# Designing a minibinder for a tryptophan-rich site on an I36 protein

A tryptophan in a loop, flanked by an alanine and a glycine, is the most distinctive residue of this site. Its indole ring offers a broad, mostly nonpolar surface, and nearby strands carry further aromatic side chains. The target was a peptidase inhibitor family I36 protein from Streptomyces sp. DSM 40971.

Target sequence, possibly one domain of the protein: MNVLRNRKAATSALAALALAAAGALAGASPAAAASFENCDYGRVCLYPDSDGNGYPLQLGQCGWTHLTGWENTISSVKTHGNAVTLHDAWGDTVGHVGAWTQTNLSWAENDRAWSAYVHCP

Starting minibinder, 65 residues with three helices: QSEDEFAAAMKAFRDWFEKNILANKGLSSAEIIELFEEWFLSSAPDYVDEELYEQMYSVILKYIA

This is the structural model for those sequences.
């Protein structure tokens, strides 16, 4: 018997293309990939690549979240609020990232997380 | 769930897994899943929620992959 799936919803941004922007240079330039983007205020963001690269998994819930589909992929973290502790498949601590922090996981922490604990006040 | 409850649940799961799955190399993937479900319903700590169940189940799925 399978227990209910993790119901955390992914939010996708819709992009609209406007052909009428011919001649406007400011809006036409593709933004350089900026590190630690796409992390809403108050969220913990777990990135698949170092230096906050790649589209992140955003965690808005306090306490435990199993990182469904993201196991063994997390390389960097942004805490846009609360601190987070990362845990491996067996629940052992991988690493801790304090509140309001952007950092790479160390060599010993990289690509090991299976779950995260968000520390809400 | 508290961090202590999480740690206790994962310890119980790991102890069961080592004793019943790792110690028995002749199990099929279907048998492993069935044994896990039976253990979960009969013996897993009562406070285990959906998130902890999914963690445990993902370990099972990775093992049988």
């Amino acid at each position: 018997m399978n227990v209910l799936r993790n119901r955390k919803a992914a939010t996708s941004a819709l992009a609209a293309l406007a052909l009428a922007a011919a001649g406007a240079l400011a809006g036409a330039s593709p933004a350089a990939a900026a590190s630690f983007e796409n992390c809403d205020y108050g969220r913990v963001c777990l990135y698949p690549d170092s230096d906050g690269n790649g589209y992140p998994l955003q965690l808005g819930q306090c306490g435990w979240t199993h990182l469904t589909g993201w196991e063994n992929t997390i390389s960097s973290v942004k805490t846009h609020g609360n601190a987070v502790t990362l845990h491996d498949a067996w629940g052992d601590t991988v690493g801790h990232v304090g509140a309001w922090t952007q950092t790479n996981l160390s060599w010993a922490e990289n690509d090991r997380a299976w779950s995260a604990y968000v520390h809400c006040p | 769930q508290s961090e202590d409850e999480f740690a206790a649940a994962m310890k119980a799961f790991r102890d069961w897994f080592e004793k019943n799955i790792l110690a028995n190399k002749g199990l099929s993937s279907a048998e492993i899943i069935e044994l896990f479900e039976e253990w979960f319903l009969s013996s897993a700590p009562d406070y285990v929620d959906e998130e902890l169940y999914e963690q445990m189940y993902s370990v099972i799925l990775k093992y049988i992959a």

All structures and effects on binding were computed with a model, not measured. Each trial mutated the best design so far, called the reference, and was compared with it.

## Trial 1: Y53H

Y53H, in the binder's third helix, left the modelled interface essentially unchanged. It exchanged a phenol for a smaller, more polar imidazole. Neither the starting design nor the mutant could be placed reliably on the target, so there were no dependable contacts to compare.

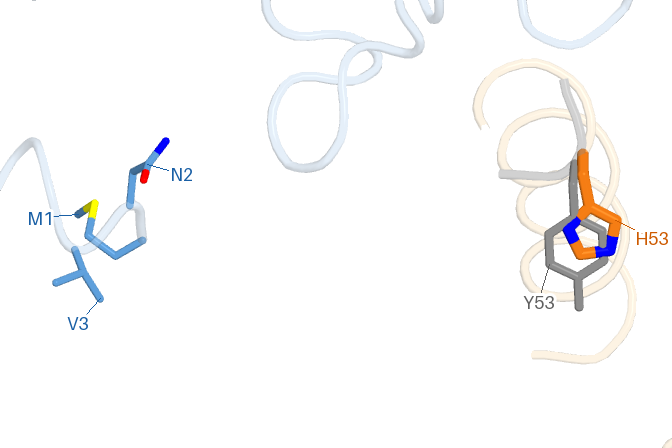
Binder mutation Y53H with target Met1, Asn2 and Val3; close-ups show the old side chain in gray, the new one in orange and target residues in blue. Only one of the repeated predictions is pictured each time, with dashes for its possible hydrogen bonds; the description keeps to bonds found in a majority of the models.

## Trial 2: E50L/Y53H

E50L/Y53H made little difference to predicted binding. The histidine now came with a leucine in place of a glutamate one turn earlier on helix 3. Removing that charge and adding hydrophobic surface left the binder's placement uncertain.

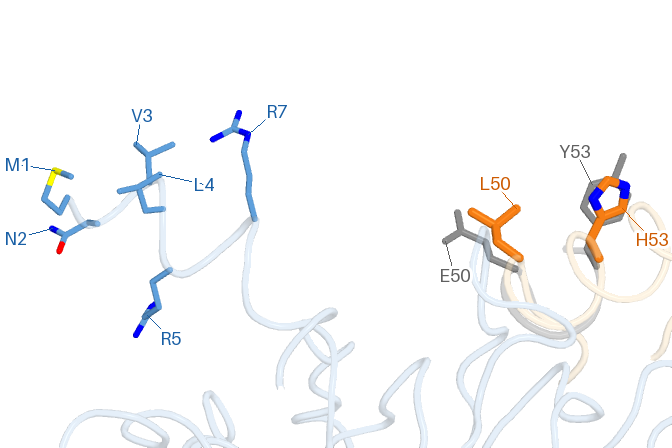
Binder mutations E50L/Y53H with target Met1 through Arg5 and Arg7.

## Trial 3: E50H

With E50H alone, the modelled interface neither improved nor deteriorated. A largely neutral ring replaced the carboxylate on helix 3, again without a well-defined arrangement of the two proteins.

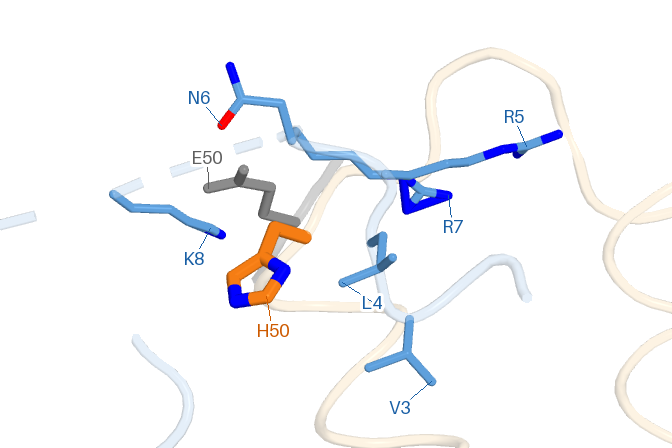
Binder mutation E50H with target Val3 through Lys8.

## Trial 4: L41Y/E50I

L41Y/E50I was predicted to bind about as well as the reference. It put an aromatic ring on helix 2 and a branched aliphatic side chain on helix 3. Both can bury surface, but neither had a trustworthy partner on the target.

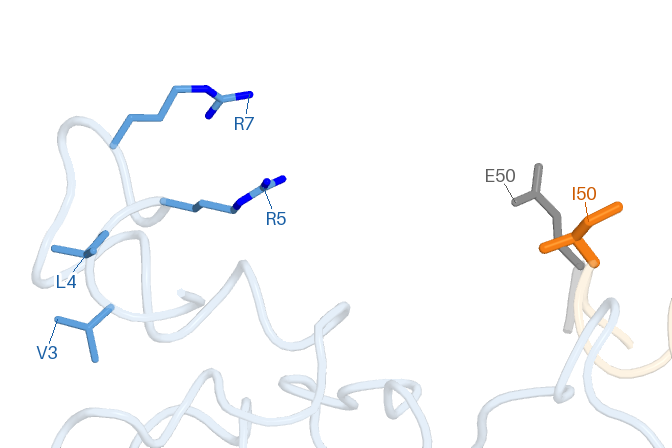
Binder mutation E50I with target Val3, Leu4, Arg5 and Arg7.

## Trial 5: Q1L/E50I

Q1L/E50I also left predicted binding where it was. Making the binder's N-terminal residue hydrophobic alongside Ile50 did not resolve the docking. Leucine, histidine and isoleucine had now all appeared at binder position 50 without evident benefit.

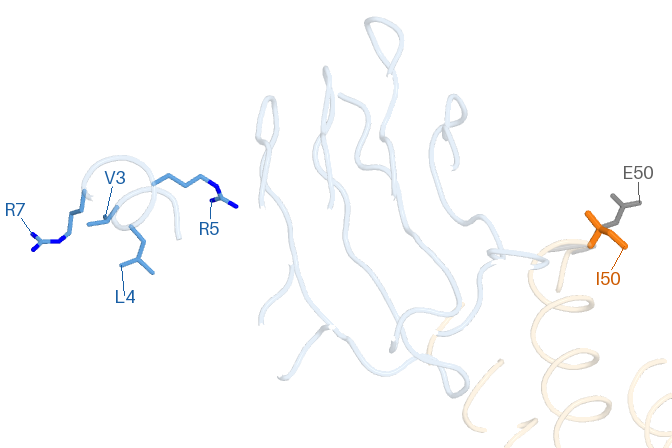
Close-up of binder mutation E50I and target Val3, Leu4, Arg5 and Arg7.

## Trial 6: R14Y

R14Y, on helix 1, was predicted to impair binding. A flexible, positively charged side chain gave way to a stiffer, neutral one. The arginine's charge or reach may have been useful, but with both placements uncertain, contacts could not explain the loss.

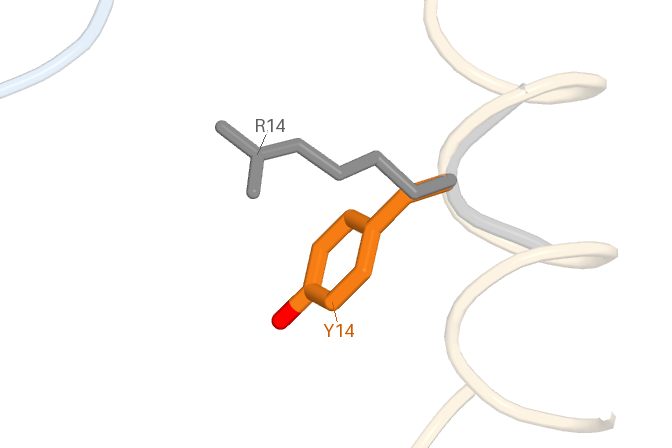
Binder mutation R14Y, with the old binder overlaid on the new pose and no target residue near enough to draw.

## Trial 7: F13M/Y53F

With F13M/Y53F, the modelled interface deteriorated. Helix 1 lost an aromatic ring and helix 3 lost a hydroxyl. Since binder position 53 had tolerated histidine, F13M was the likelier cause, although neither mutation was tested alone and the docking remained unreliable.

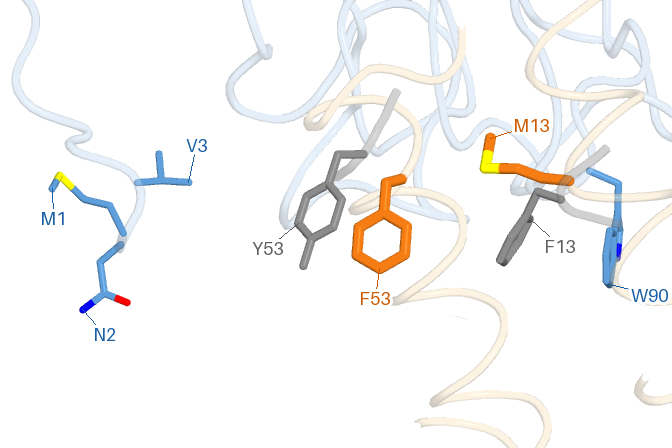
Binder mutations F13M/Y53F with target Met1, Asn2, Val3 and Trp90.

## Trial 8: S2L

S2L had no appreciable effect on predicted binding. Leucine replaced a small polar residue in the binder's N-terminal loop, and the added bulk did not settle the binder on any site.

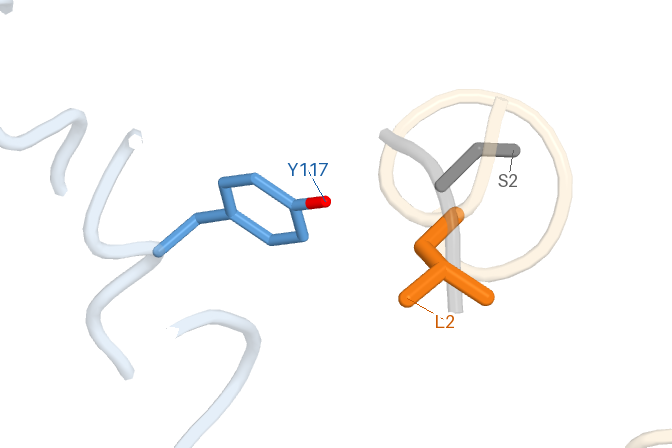
Binder mutation S2L with target Tyr117, the old binder overlaid on the new pose.

## Trial 9: R14N/E54Y

R14N/E54Y was predicted to impair binding. It removed a positive charge from helix 1 and a negative one from helix 3, with no credible contacts before or after. Both variants lacking binder Arg14 had now fared worse, suggesting that the arginine mattered, though E54Y could have contributed here.

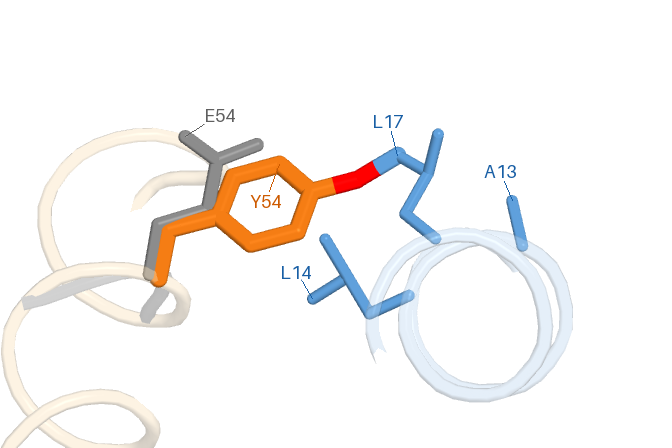
Binder mutation E54Y with target Ala13, Leu14 and Leu17, the old binder overlaid on the new pose.

## Trial 10: E3V/V59W

After E3V/V59W, the modelled interface deteriorated. Valine replaced an acid early in helix 1, and a bulky indole replaced a compact side chain on helix 3. The uncertain structures could not show which was responsible. The starting design was still the reference.

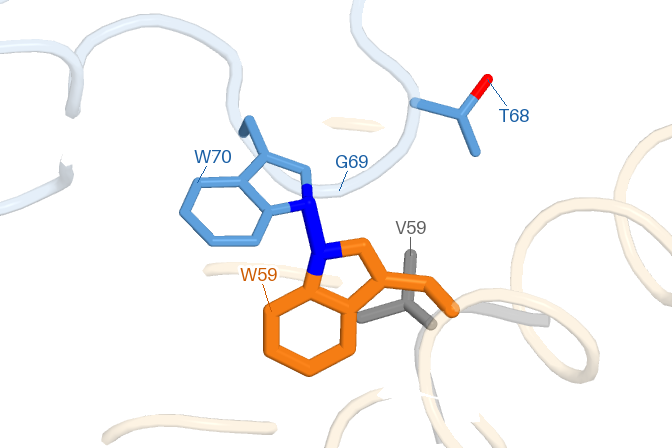
Binder mutation V59W with target Thr68, Gly69 and Trp70, the old binder overlaid on the new pose.

## Trial 11: E37F/Y53W

E37F/Y53W left the modelled interface about level with the reference. Extra aromatic surface on helices 2 and 3 produced no convincing binding mode, even against a target so rich in rings.

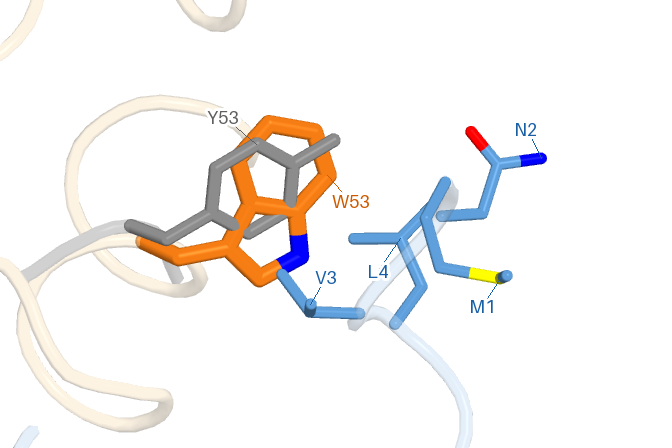
Binder mutation Y53W with target Met1, Asn2, Val3 and Leu4.

## Trial 12: Q55Y

Q55Y, on helix 3, was predicted to improve binding greatly. With glutamine here, the binder had lacked a defined position. The new Tyr55 lay against target Trp64, His66, Ala89 and Trp114 and hydrogen-bonded to the backbone of target Asp88 and Ala89.

Tyrosine probably suited this spot because it could do two jobs: its ring could nestle among the aromatic residues of the strands while its hydroxyl reached the loop backbone. Packing buries surface, and hydrogen bonds add direction, so together they may have fixed the binder's orientation. The Q55Y design became the reference.

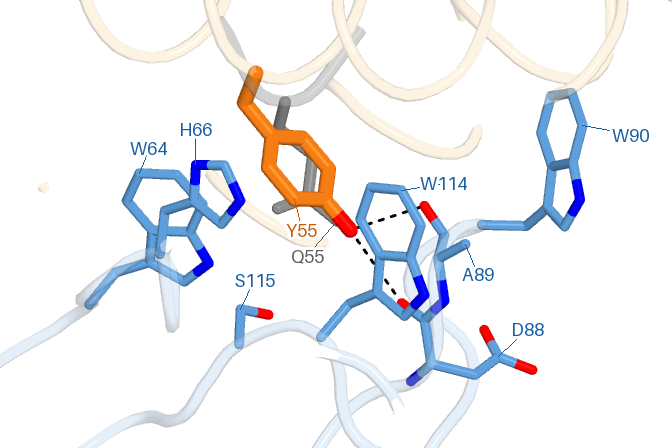
Binder mutation Q55Y with target Trp64, His66, Asp88, Ala89, Trp90, Trp114 and Ser115, the old binder overlaid on the new pose.

## Trial 13: E50Y

Adding E50Y left predicted binding about the same. Neither glutamate nor tyrosine at this helix 3 position made a persistent contact with the target. It seemed to lie outside the interface, in keeping with its earlier indifference to substitution, and the mutation was not kept.

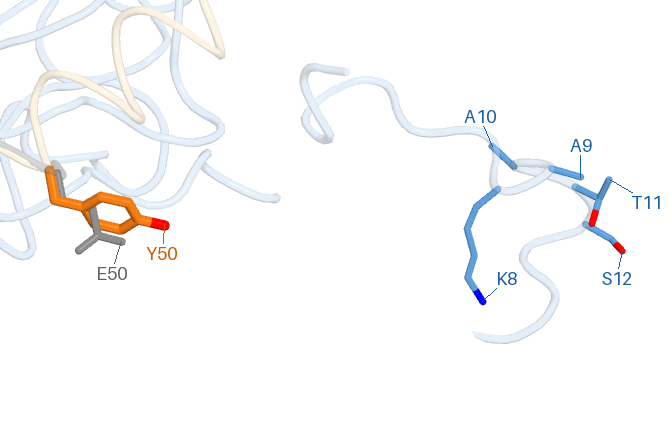
Binder mutation E50Y with target Lys8 through Ser12.

## Trial 14: L41M/L52E

With L41M/L52E, the modelled interface deteriorated sharply. Binder Leu52, on helix 3, had rested against target Trp64, whereas Glu52 found no lasting partner. Position 41, on helix 2, had none as either leucine or methionine.

The binder also shifted. Its Ser58 gained packing against target Trp114, but its Glu3 lost a backbone hydrogen bond with target Tyr117, and its Phe6 came away from target His87 and Gly91. A carboxylate is costly to bury against an indole face, so L52E was the more plausible cause, though it was not isolated. Both mutations were dropped.

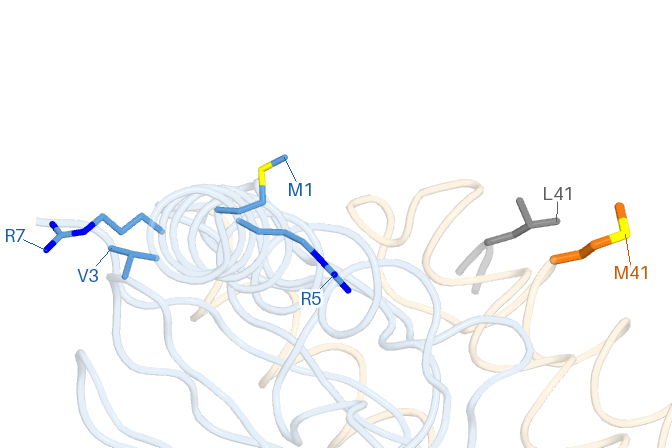
Binder mutation L41M with target Met1, Val3, Arg5 and Arg7.

## Trial 15: F13N/A44G

F13N/A44G was predicted to impair binding severely. On helix 1, binder Phe13 had packed against target Trp90; Asn13 still did, but the binder moved. Loop position 44 had no consistent target contact before or after.

A small polar amide is probably a poor substitute for a phenyl ring beside tryptophan, and a need for that ring would also fit the decline with F13M/Y53F. However, glycine could have loosened the binder's loop, so the blame remained uncertain. The reference stayed unchanged.

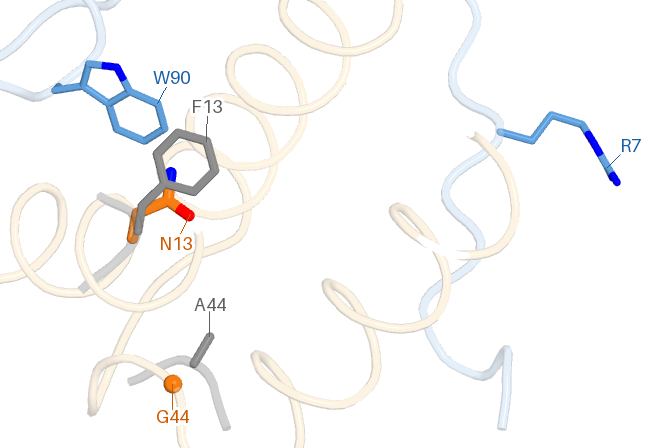
Binder mutations F13N/A44G with target Arg7 and Trp90.

## Trial 16: S58A/K62A

With S58A/K62A, both on helix 3, the modelled interface improved. The binder shifted, yet these positions kept their partners. Residue 58 only grazed target His66 and Trp114 as either serine or alanine, and residue 62 lay against target Trp114 as either lysine or alanine.

The contacts therefore did not explain the gain. Alanine favors helices, and small nonpolar side chains may have let this one sit more comfortably against the indole. Neither mutation could be credited separately, and both joined Q55Y in the reference.

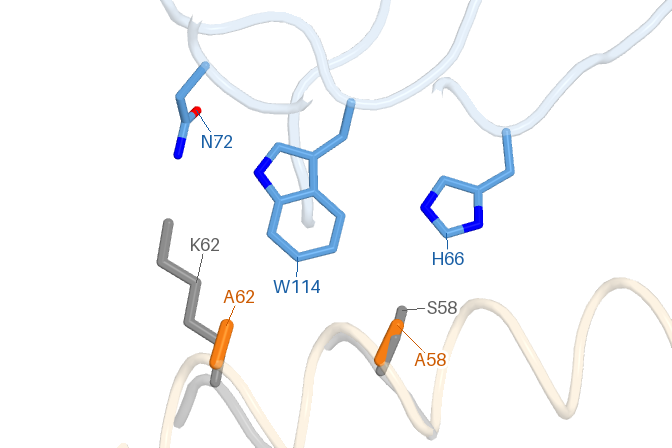
Binder mutations S58A/K62A with target His66, Asn72 and Trp114.

## Trial 17: Q1M/A7V

Q1M/A7V was predicted to improve binding. Neither original residue had engaged the target consistently. Now Met1, at the binder's N-terminus, packed against target Trp64, while Val7, on helix 1, brushed target His87 and Gly91. Binder Glu3 gained packing against target His87, and binder Arg14 lost its hydrogen bond to the backbone of target Trp90.

Methionine's flexible thioether adapts well to aromatic faces, and the added packing plausibly outweighed the lost bond. Both mutations were kept, their separate contributions unknown.

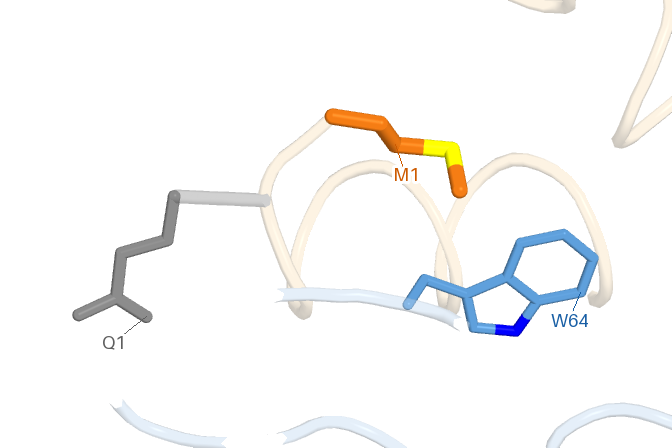
Binder mutation Q1M with target Trp64, the old binder overlaid on the new pose.

## The final design

The best design carried Q1M/A7V/Q55Y/S58A/K62A. It was predicted to bind far better than the start, and its interface was modelled with confidence.

Final sequence: MSEDEFVAAMKAFRDWFEKNILANKGLSSAEIIELFEEWFLSSAPDYVDEELYEYMYAVILAYIA

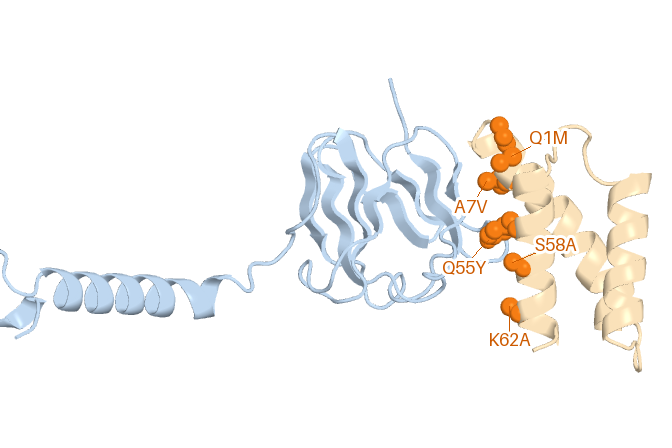
The whole final complex, with the target in pale blue, the binder in pale orange and side chains that differ from the start as orange spheres.

## What this target wants from a binder

Above all, the predictions favored tyrosine at binder position 55, packing among target Trp64, His66 and Trp114 while hydrogen-bonding to the loop backbone.

Around it, they favored mostly nonpolar cover for the tryptophans, supplied largely by helices 1 and 3. Binder Met1, Phe6 and Leu52, along with Glu51, met target Trp64. Binder Met10, Phe13, Phe17 and Val59 gathered around target Trp90, and the compact Val59 and Ala62 lay against target Trp114. Polar contacts completed the interface: binder Glu3 hydrogen-bonded to target His87, and binder Arg14 leaned on target Trp90 while forming a salt bridge with target Asp92. Several of these positions were never varied, so their roles rested on the modelled structure alone.

The predictions argued against replacing binder Arg14. From paired mutations, they also cautioned against an acid at 52, losing the ring at 13, and combining valine at 3 with tryptophan at 59. Hydrophobic or aromatic substitutions at 2, 37, 41, 50 and 53 brought no evident gain. What the predictions favored was nonpolar surface facing the target's tryptophans, with polar groups where they had a partner.